# Designing a minibinder for a Rothia flavodoxin-like protein

A phenylalanine projects from a loop of the target, a flavodoxin-like domain-containing protein from Rothia, and the first and third helices of a 64-residue minibinder gather around its ring. Every structure and outcome here comes from computation, and none reflects a measured affinity.

Target sequence: MPAPHVLILFGSAYGHTERYAQWIAEDLRALPATPEVTLSPIAEATDEIIEQADVLIVGASYLGGFLTGAPTLRKRREAMLKVPHRLFYTVSFNGTEVYPRSYLDERVMKSFKADVAGDRPAYHFRGGLKMSEMSKLHRTALTGVKTAYKLKPKQNEYDKQLIEAFENGGADHMDRSWVAPLVEQVKGYLPA

Starting binder: LTDAEKKKFKELYAEFEANMKSDPIYQSENGSDRAQRVPFVPNLPFMLEFYAEEVAVLREEAAQ

Here is the predicted structure of the unmutated complex.
Amino acid sequence: MPAPHVLILFGSAYGHTERYAQWIAEDLRALPATPEVTLSPIAEATDEIIEQADVLIVGASYLGGFLTGAPTLRKRREAMLKVPHRLFYTVSFNGTEVYPRSYLDERVMKSFKADVAGDRPAYHFRGGLKMSEMSKLHRTALTGVKTAYKLKPKQNEYDKQLIEAFENGGADHMDRSWVAPLVEQVKGYLPA
Amino acid sequence: LTDAEKKKFKELYAEFEANMKSDPIYQSENGSDRAQRVPFVPNLPFMLEFYAEEVAVLREEAAQ
Repeated sequence: MPAPHVLILFGSAYGHTERYAQWIAEDLRALPATPEVTLSPIAEATDEIIEQADVLIVGASYLGGFLTGAPTLRKRREAMLKVPHRLFYTVSFNGTEVYPRSYLDERVMKSFKADVAGDRPAYHFRGGLKMSEMSKLHRTALTGVKTAYKLKPKQNEYDKQLIEAFENGGADHMDRSWVAPLVEQVKGYLPA
Repeated sequence: LTDAEKKKFKELYAEFEANMKSDPIYQSENGSDRAQRVPFVPNLPFMLEFYAEEVAVLREEAAQ
């Protein structure tokens, strides 16, 4: 019997979504079922690698209300629908510290469409900022966001965390332990 | 720009406006201070980059 195959696709703006994919893969490979785990950027995905997966995990960065790589994956819809187990995760600066889970769940469903992502597990992790790895366009946009936050008459705690991250050249709020529920869900799809 | 590309832009801009209006980061947690909303203009480059990805997908589909 061939080993079960897990495919992790990621759309990563600053490397955090990819890092979570790496941590998920490491934890999955350590399971007794020893699944084959393949990681790929969304931009490099093909219908063939998607259709061969028993479990599909899709990770995307949240930027300005949008999930990275979602447009590219919409052209893979037919292939994704053939995979029986599909899970999603997002990575954002604040995660569920600021965003209600239902808000982020809705972003996943709208971005990847209800037939692909509806009623599928979704997980929401904090990432951070890494200004040294940002495009010029993203640095300009985030500088504008920082400036707007600094001009607010009243700044809440989350405003100040964001401003501080920009001024320090970044922040890292990742926590590997947050992947555990996702890994446990995937374990449930694998043979015992 | 094709008619499909123009239509996609209108759809994304409407979605962007809705996202900015409802995004908890841009609203007061106590509901008392909506005038402090972060301006939408600084986030526009993210929407435009997302639109460029949509255009690339549409153009690839049209070439097949």

Each variant is compared with the template, the best design so far, beginning with this starting binder. All substitutions are in the binder.

## 1. N19D/E49Y

Asn19 hydrogen-bonds to the target's Arg107 and Gly65 backbone, and Glu49 to its His138. What happens with aspartate and tyrosine in their places?

Prediction: The variant is far less likely to bind, by the model, and has no reliable placement. Disrupted hydrogen bonding at either position could be responsible.

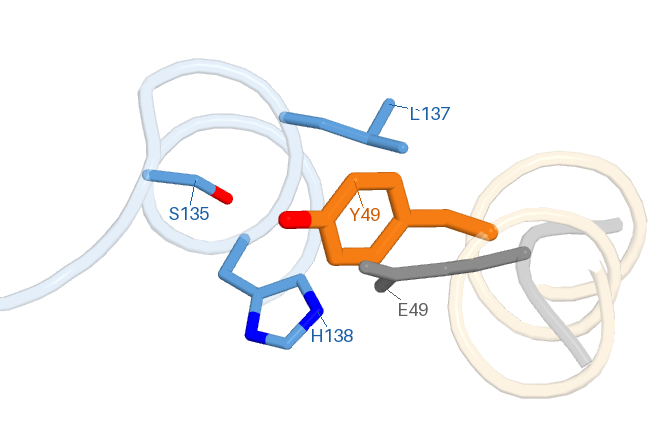
E49Y overlaid on the template's pose, with the old side chain gray, the new one orange and target Ser135, Leu137 and His138 blue. Here and below, any dashes link polar atoms that lie close in one sampled model; only those that persist from model to model count as bonds in the text.

## 2. L12V

Leu12, in helix 1, only grazes the target's loop phenylalanine, Phe66. Does shortening it to valine matter?

Prediction: The substitution is predicted to be very harmful in this template. The binder's placement becomes uncertain, which so faint a contact does not explain.

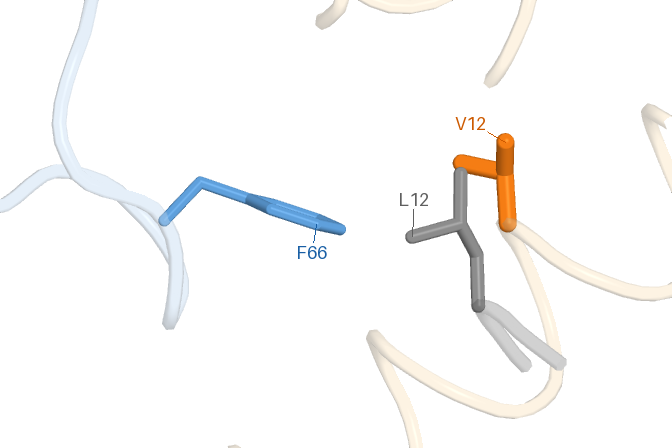
L12V beside target Phe66.

## 3. P24S/E54V

Pro24 rests against target Tyr99, Pro100 and Tyr103, while Glu54 touches target Pro71 and forms a salt bridge with Arg74. Can serine and valine stand in?

Prediction: The pair is predicted to destabilize the complex severely. No dependable arrangement emerges, perhaps because ring packing and a charge pair disappear together.

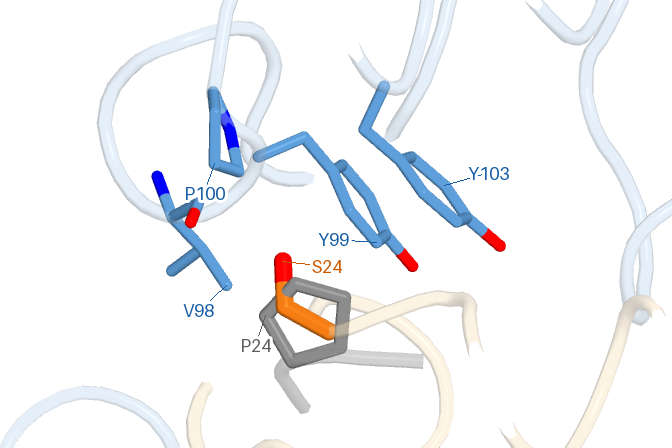
P24S overlaid on the template's pose, near target Tyr99, Pro100 and Tyr103.

## 4. E53Y

Glu53, in helix 3, lies against target Gly69 and Pro71 and hydrogen-bonds to Thr72's backbone and side chain. How does tyrosine fare?

Prediction: This variant is predicted to bind far more weakly, with no convincing fit. A bulky phenol probably cannot reproduce the carboxylate's bonds at the start of this target helix.

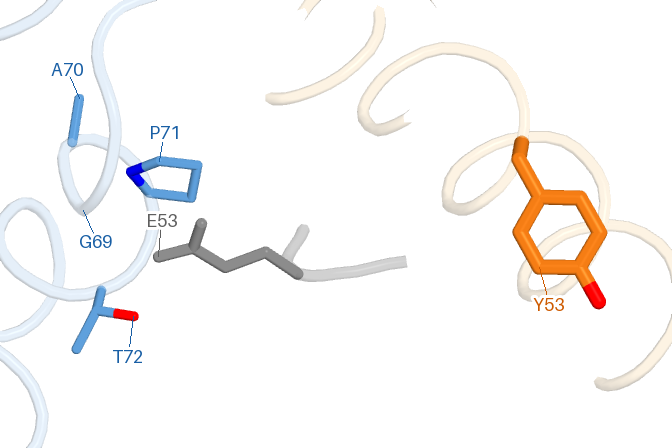
E53Y overlaid on the template's pose, near target Gly69, Pro71 and Thr72.

## 5. N19K/E60D

Asn19 bonds to target Gly65 and Arg107, and Glu60 pairs with target Lys75. What follows from a lysine and a shorter acid?

Prediction: Binding is much less likely, by the model, which cannot place the binder reliably. Lysine may repel target Arg107, though its effect is not isolated.

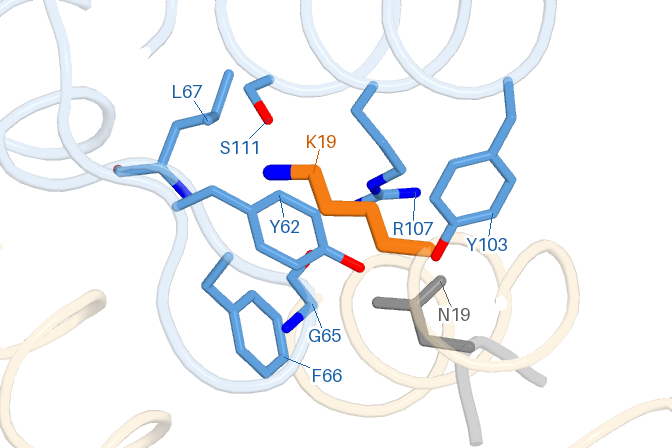
N19K overlaid on the template's pose, near target Gly65 and Arg107.

## 6. D23M/E54M

Asp23, in a binder loop, hydrogen-bonds to target Tyr62 and Tyr99, while Glu54 pairs with target Arg74. What if both become methionine?

Prediction: The change is predicted to be very harmful, leaving the geometry unresolved. Methionine presumably replaces neither acid's polar interactions.

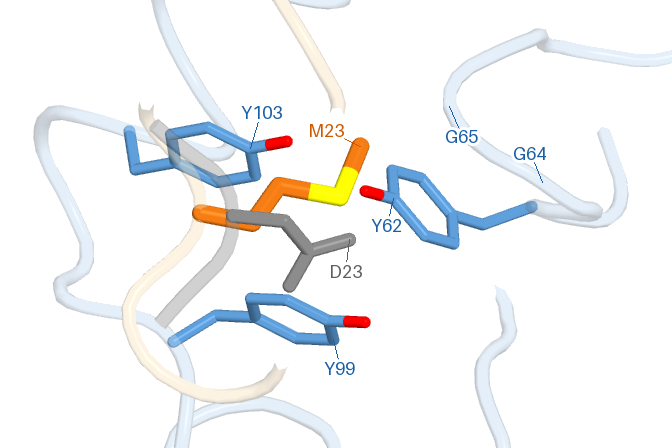
D23M overlaid on the template's pose, near target Tyr62 and Tyr99.

## 7. D23V/D33W/V57R

Asp23 engages those target tyrosines, Asp33 has no lasting contact, and Val57 touches target Pro71. How do valine, tryptophan and arginine compare?

Prediction: Much weaker binding is predicted, without a settled orientation. Possible causes include losing Asp23's bonds and bringing arginine near target Lys75.

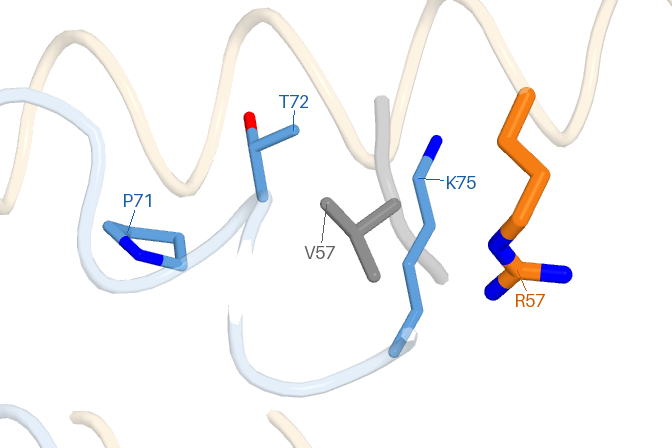
V57R overlaid on the template's pose, near target Pro71 and Lys75.

## 8. P42V

Pro42 sits within helix 3, against target Gly144 and Val145. What does valine do here?

Prediction: The variant is predicted to bind more tightly and becomes the template. Val42 meets target Val145 and Tyr149, and the binder's Glu49 gains a hydrogen bond to target Tyr14, although some packing elsewhere is lost. Valine suits this nonpolar patch, and restoring the backbone NH that proline lacks may steady the helix.

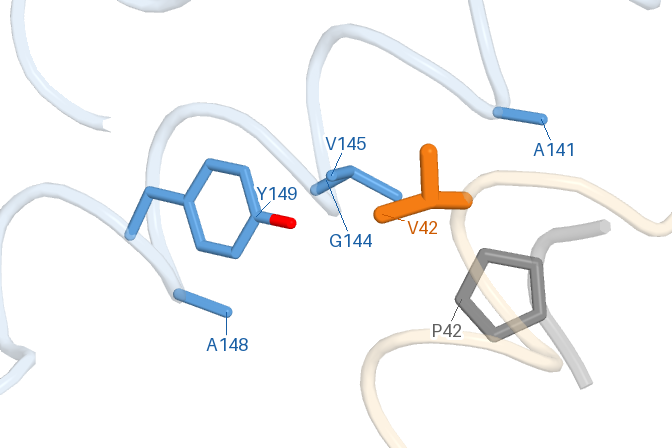
P42V beside target Gly144, Val145 and Tyr149.

## 9. F46Y

Phe46 nestles among target Tyr14, Leu63 and His138. What does adding a hydroxyl change?

Prediction: The substitution is predicted to be harmless but no help, so the template stays. Tyr46 keeps those neighbors and adds target Gly64, suggesting that the shared ring does the work.

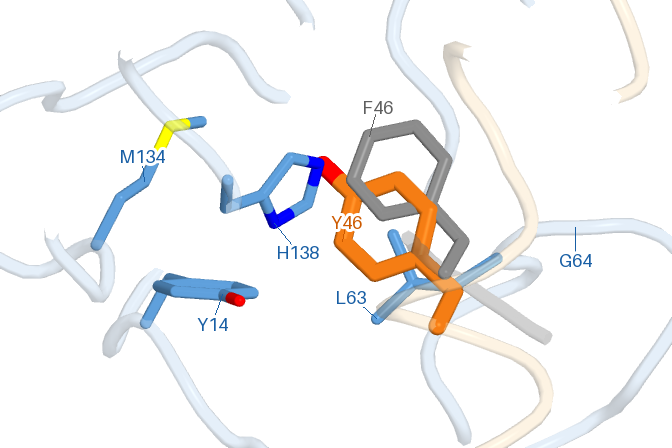
F46Y among target Tyr14, Leu63, Gly64 and His138.

## 10. E15I/M47Y

Glu15 and Met47 both contact target Phe66, and Glu15 now pairs with target Arg107. Do isoleucine and tyrosine suit these positions?

Prediction: Together they are predicted to destabilize the complex greatly, and no trustworthy placement remains. A lost salt bridge or crowding around Phe66 could account for it.

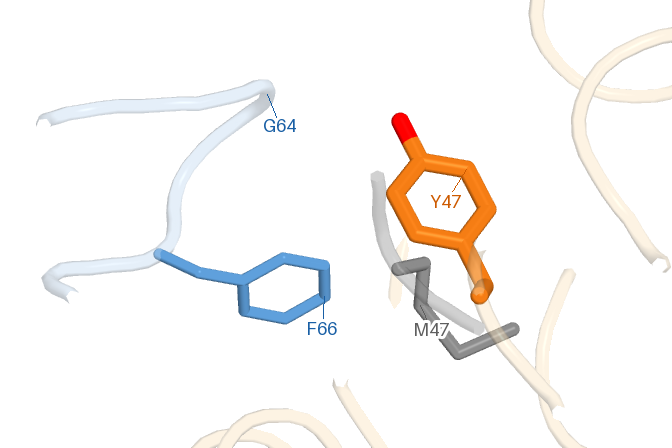
M47Y near target Gly64 and Phe66.

## 11. E54K

Glu54 touches target Pro71 and pairs with Arg74. What does reversing its charge do?

Prediction: The variant is predicted to bind more weakly. Lys54 still reaches Pro71, but the salt bridge is gone, suggesting that an acid is preferred beside the target's arginine.

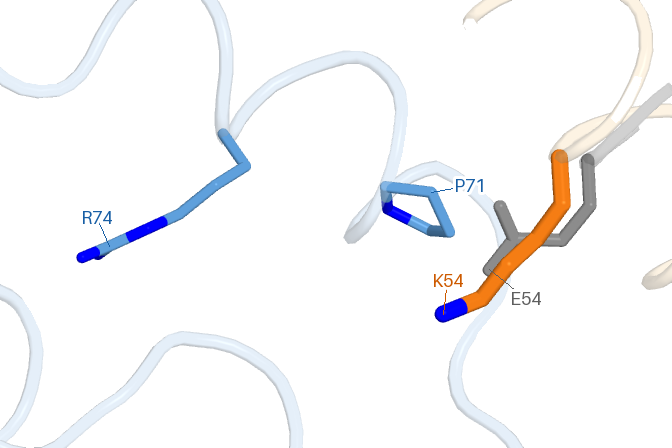
E54K beside target Pro71 and Arg74.

## 12. E15W/V42K/F46Y

Glu15 contacts target Phe66 and Arg107, Val42 meets target Val145 and Tyr149, and Phe46 lies by target Leu63. How do larger side chains fare?

Prediction: This combination is far less likely to bind, by the model, and its orientation is uncertain. Since F46Y alone is tolerated in this template, suspicion falls on the bulky tryptophan or the lysine facing nonpolar surface.

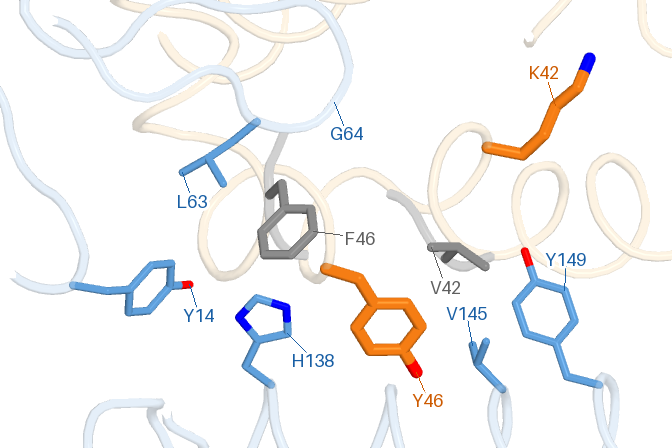
F46Y and V42K overlaid on the template's pose, near target Leu63, His138, Val145 and Tyr149.

## 13. P39F/F50H

Pro39 has no persistent contact in this template, while Phe50 touches target Phe66, Leu67 and Pro71. What comes of phenylalanine and histidine?

Prediction: Much tighter binding is predicted, and both substitutions enter the template. Phe39 reaches target Tyr158, and His50 stays against Phe66 and Pro71. New packing, removal of another helix 3 proline, or a more polar ring at 50 could each contribute.

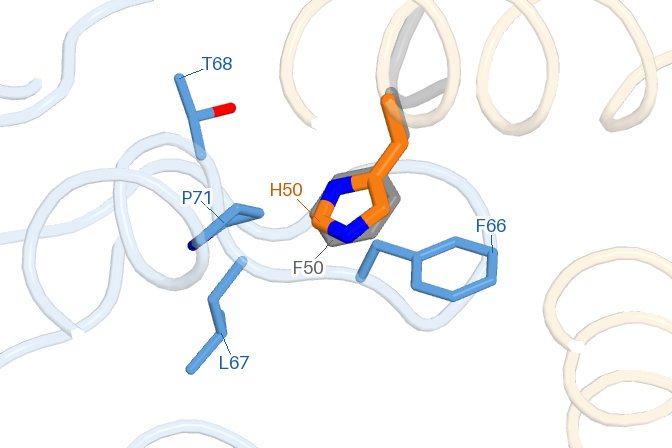
F50H beside target Phe66, Leu67 and Pro71.

## 14. S28A/E49D/E60H

Ser28 brushes target Asn156, Glu49 skims target Ser135 and His138, and Glu60 pairs with target Lys75. What do alanine, aspartate and histidine change?

Prediction: The variant is about as likely to bind, by the model, and is not carried forward. Ala28 and Asp49 make no lasting contact, and His60 only grazes Lys75. That salt bridge may be dispensable, or offset by binder Asp23 regaining its bond to target Tyr62.

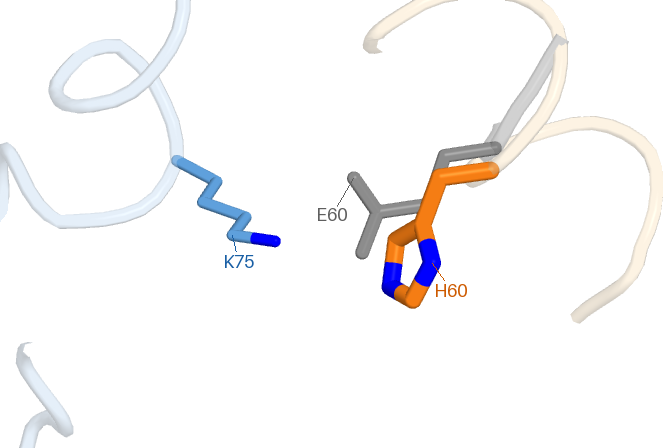
E60H near target Lys75.

## 15. E29M/F46Y

Glu29, in helix 2, forms a salt bridge with target Lys152, and Phe46 contacts target Leu63, Gly64 and His138. How do methionine and tyrosine compare?

Prediction: The pair is predicted to be very harmful. Met29 lies against target Ala148, Tyr149 and Lys152, Tyr46 bonds to target Tyr14, and binder Asp23 switches its bond from target Tyr99 to Tyr62. Losing the salt bridge is a plausible cause, but F46Y may behave differently in this newer template.

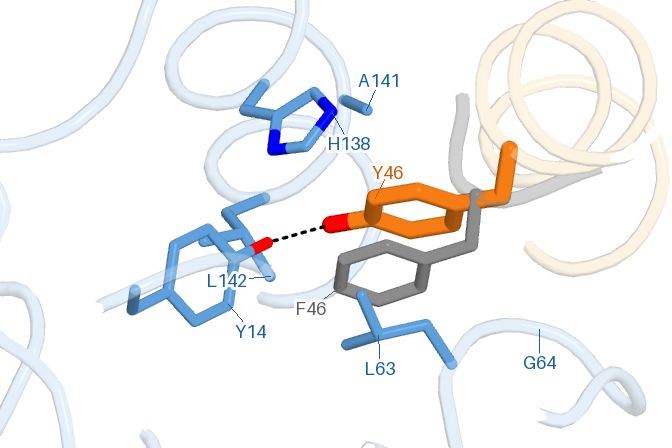
F46Y among target Tyr14, Leu63, His138 and Leu142.

## 16. L12V/V42A/E49D

Leu12 now rests on target Phe66, Val42 meets target Leu142 and Val145, and Glu49 skims target Ser135 and His138. What if all three shrink?

Prediction: The trio is predicted to stabilize the complex and is carried forward. Val12 only brushes Phe66, Ala42 keeps Val145, Asp49 hydrogen-bonds to His138, and binder Asp23 regains target Tyr62. These bonds may outweigh the reduced packing. Context seems important, since L12V alone is predicted to be very harmful in variant 2, and Asp49 lacks this bond in variant 14.

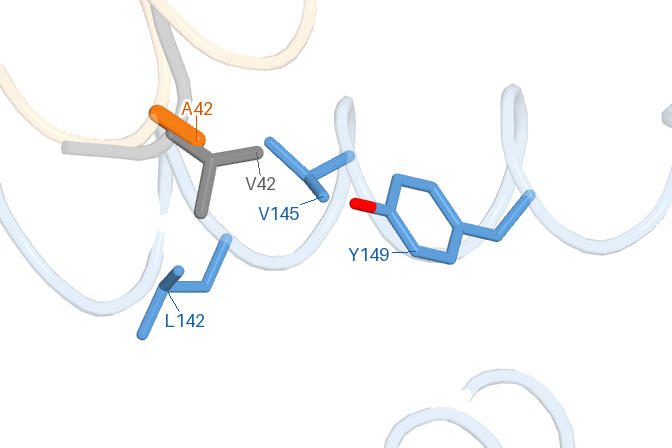
V42A near target Leu142, Val145 and Tyr149.

## 17. P24S/D49L

Pro24 rests against target Tyr99, Pro100 and Tyr103, and Asp49 bonds to target His138. What happens with serine and leucine?

Prediction: The variant is less likely to bind, by the model. The binder shifts toward target Thr147 and Leu151, Ser24 loses contact, and Leu49 meets target Leu137. Binder Ile25 and Glu29 also lose contacts, so helix 2 may have lost an anchor, though either substitution could drive the move.

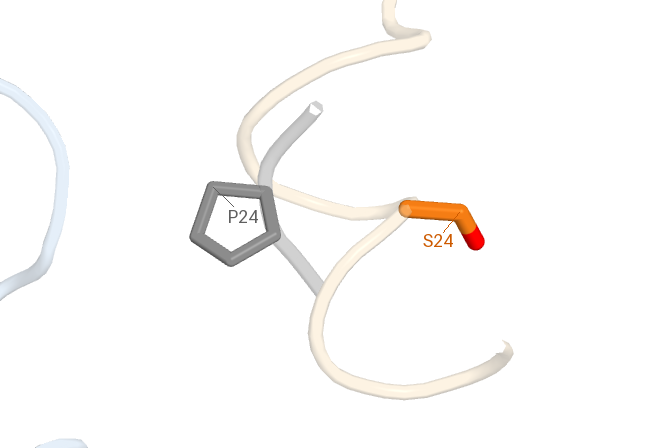
P24S with the old binder overlaid on the new pose and no target residue close enough to draw.

## 18. F16V

Phe16, in helix 1, lies against target Phe66. Can valine fill that role?

Prediction: Far weaker binding is predicted, and the template stays. Val16 still touches Phe66, but binder Met20 leaves target Gly64, and Asp23 loses its bond to target Tyr62. The larger ring probably holds this stretch of the binder in position.

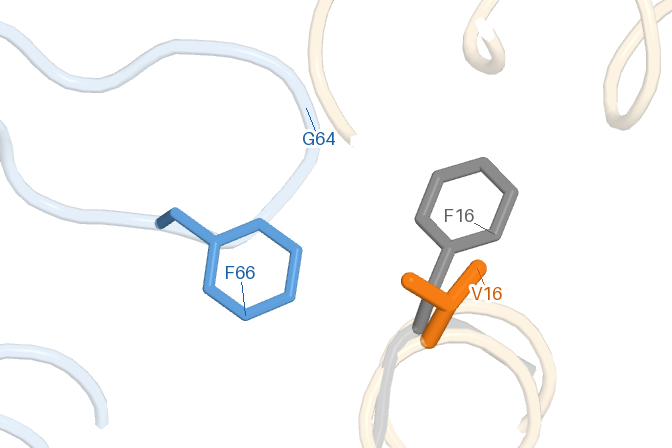
F16V near target Gly64 and Phe66.

## What this target wants from a binder

The best design is variant 16, which differs from the start by L12V/P39F/P42A/E49D/F50H. It is predicted to bind much more tightly than the start, with a confidently modelled interface.

Final binder: LTDAEKKKFKEVYAEFEANMKSDPIYQSENGSDRAQRVFFVANLPFMLDHYAEEVAVLREEAAQ

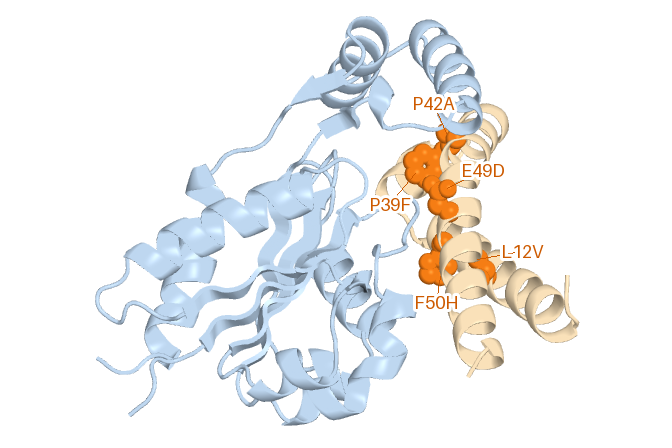
The final complex, with the target pale blue, the binder pale orange and side chains that differ from the start as orange spheres.

The predictions favor surrounding target Phe66 with binder Glu15, Phe16, Met47 and His50, with the clearest evidence for a large ring at 16. They favor acids at 53, for target Thr72, and at 54, for target Arg74. The binder's hydrogen-bonding Asn19 and Asp23, compact Pro24 and charged Glu29 also appear worth keeping, although each is changed only alongside other positions.

Along helix 3, the predictions favor a small nonpolar residue over proline at 42, facing target Val145, and accept an aromatic ring at 46, where phenylalanine is the safer choice. Binder Val12, Phe39, Ala42, Asp49 and His50 are supported only in combination. Avoid shrinking the ring at 16, placing a bulky aromatic at 53 or reversing the charge at 54, and be wary of trading matched polar contacts for hydrophobic bulk.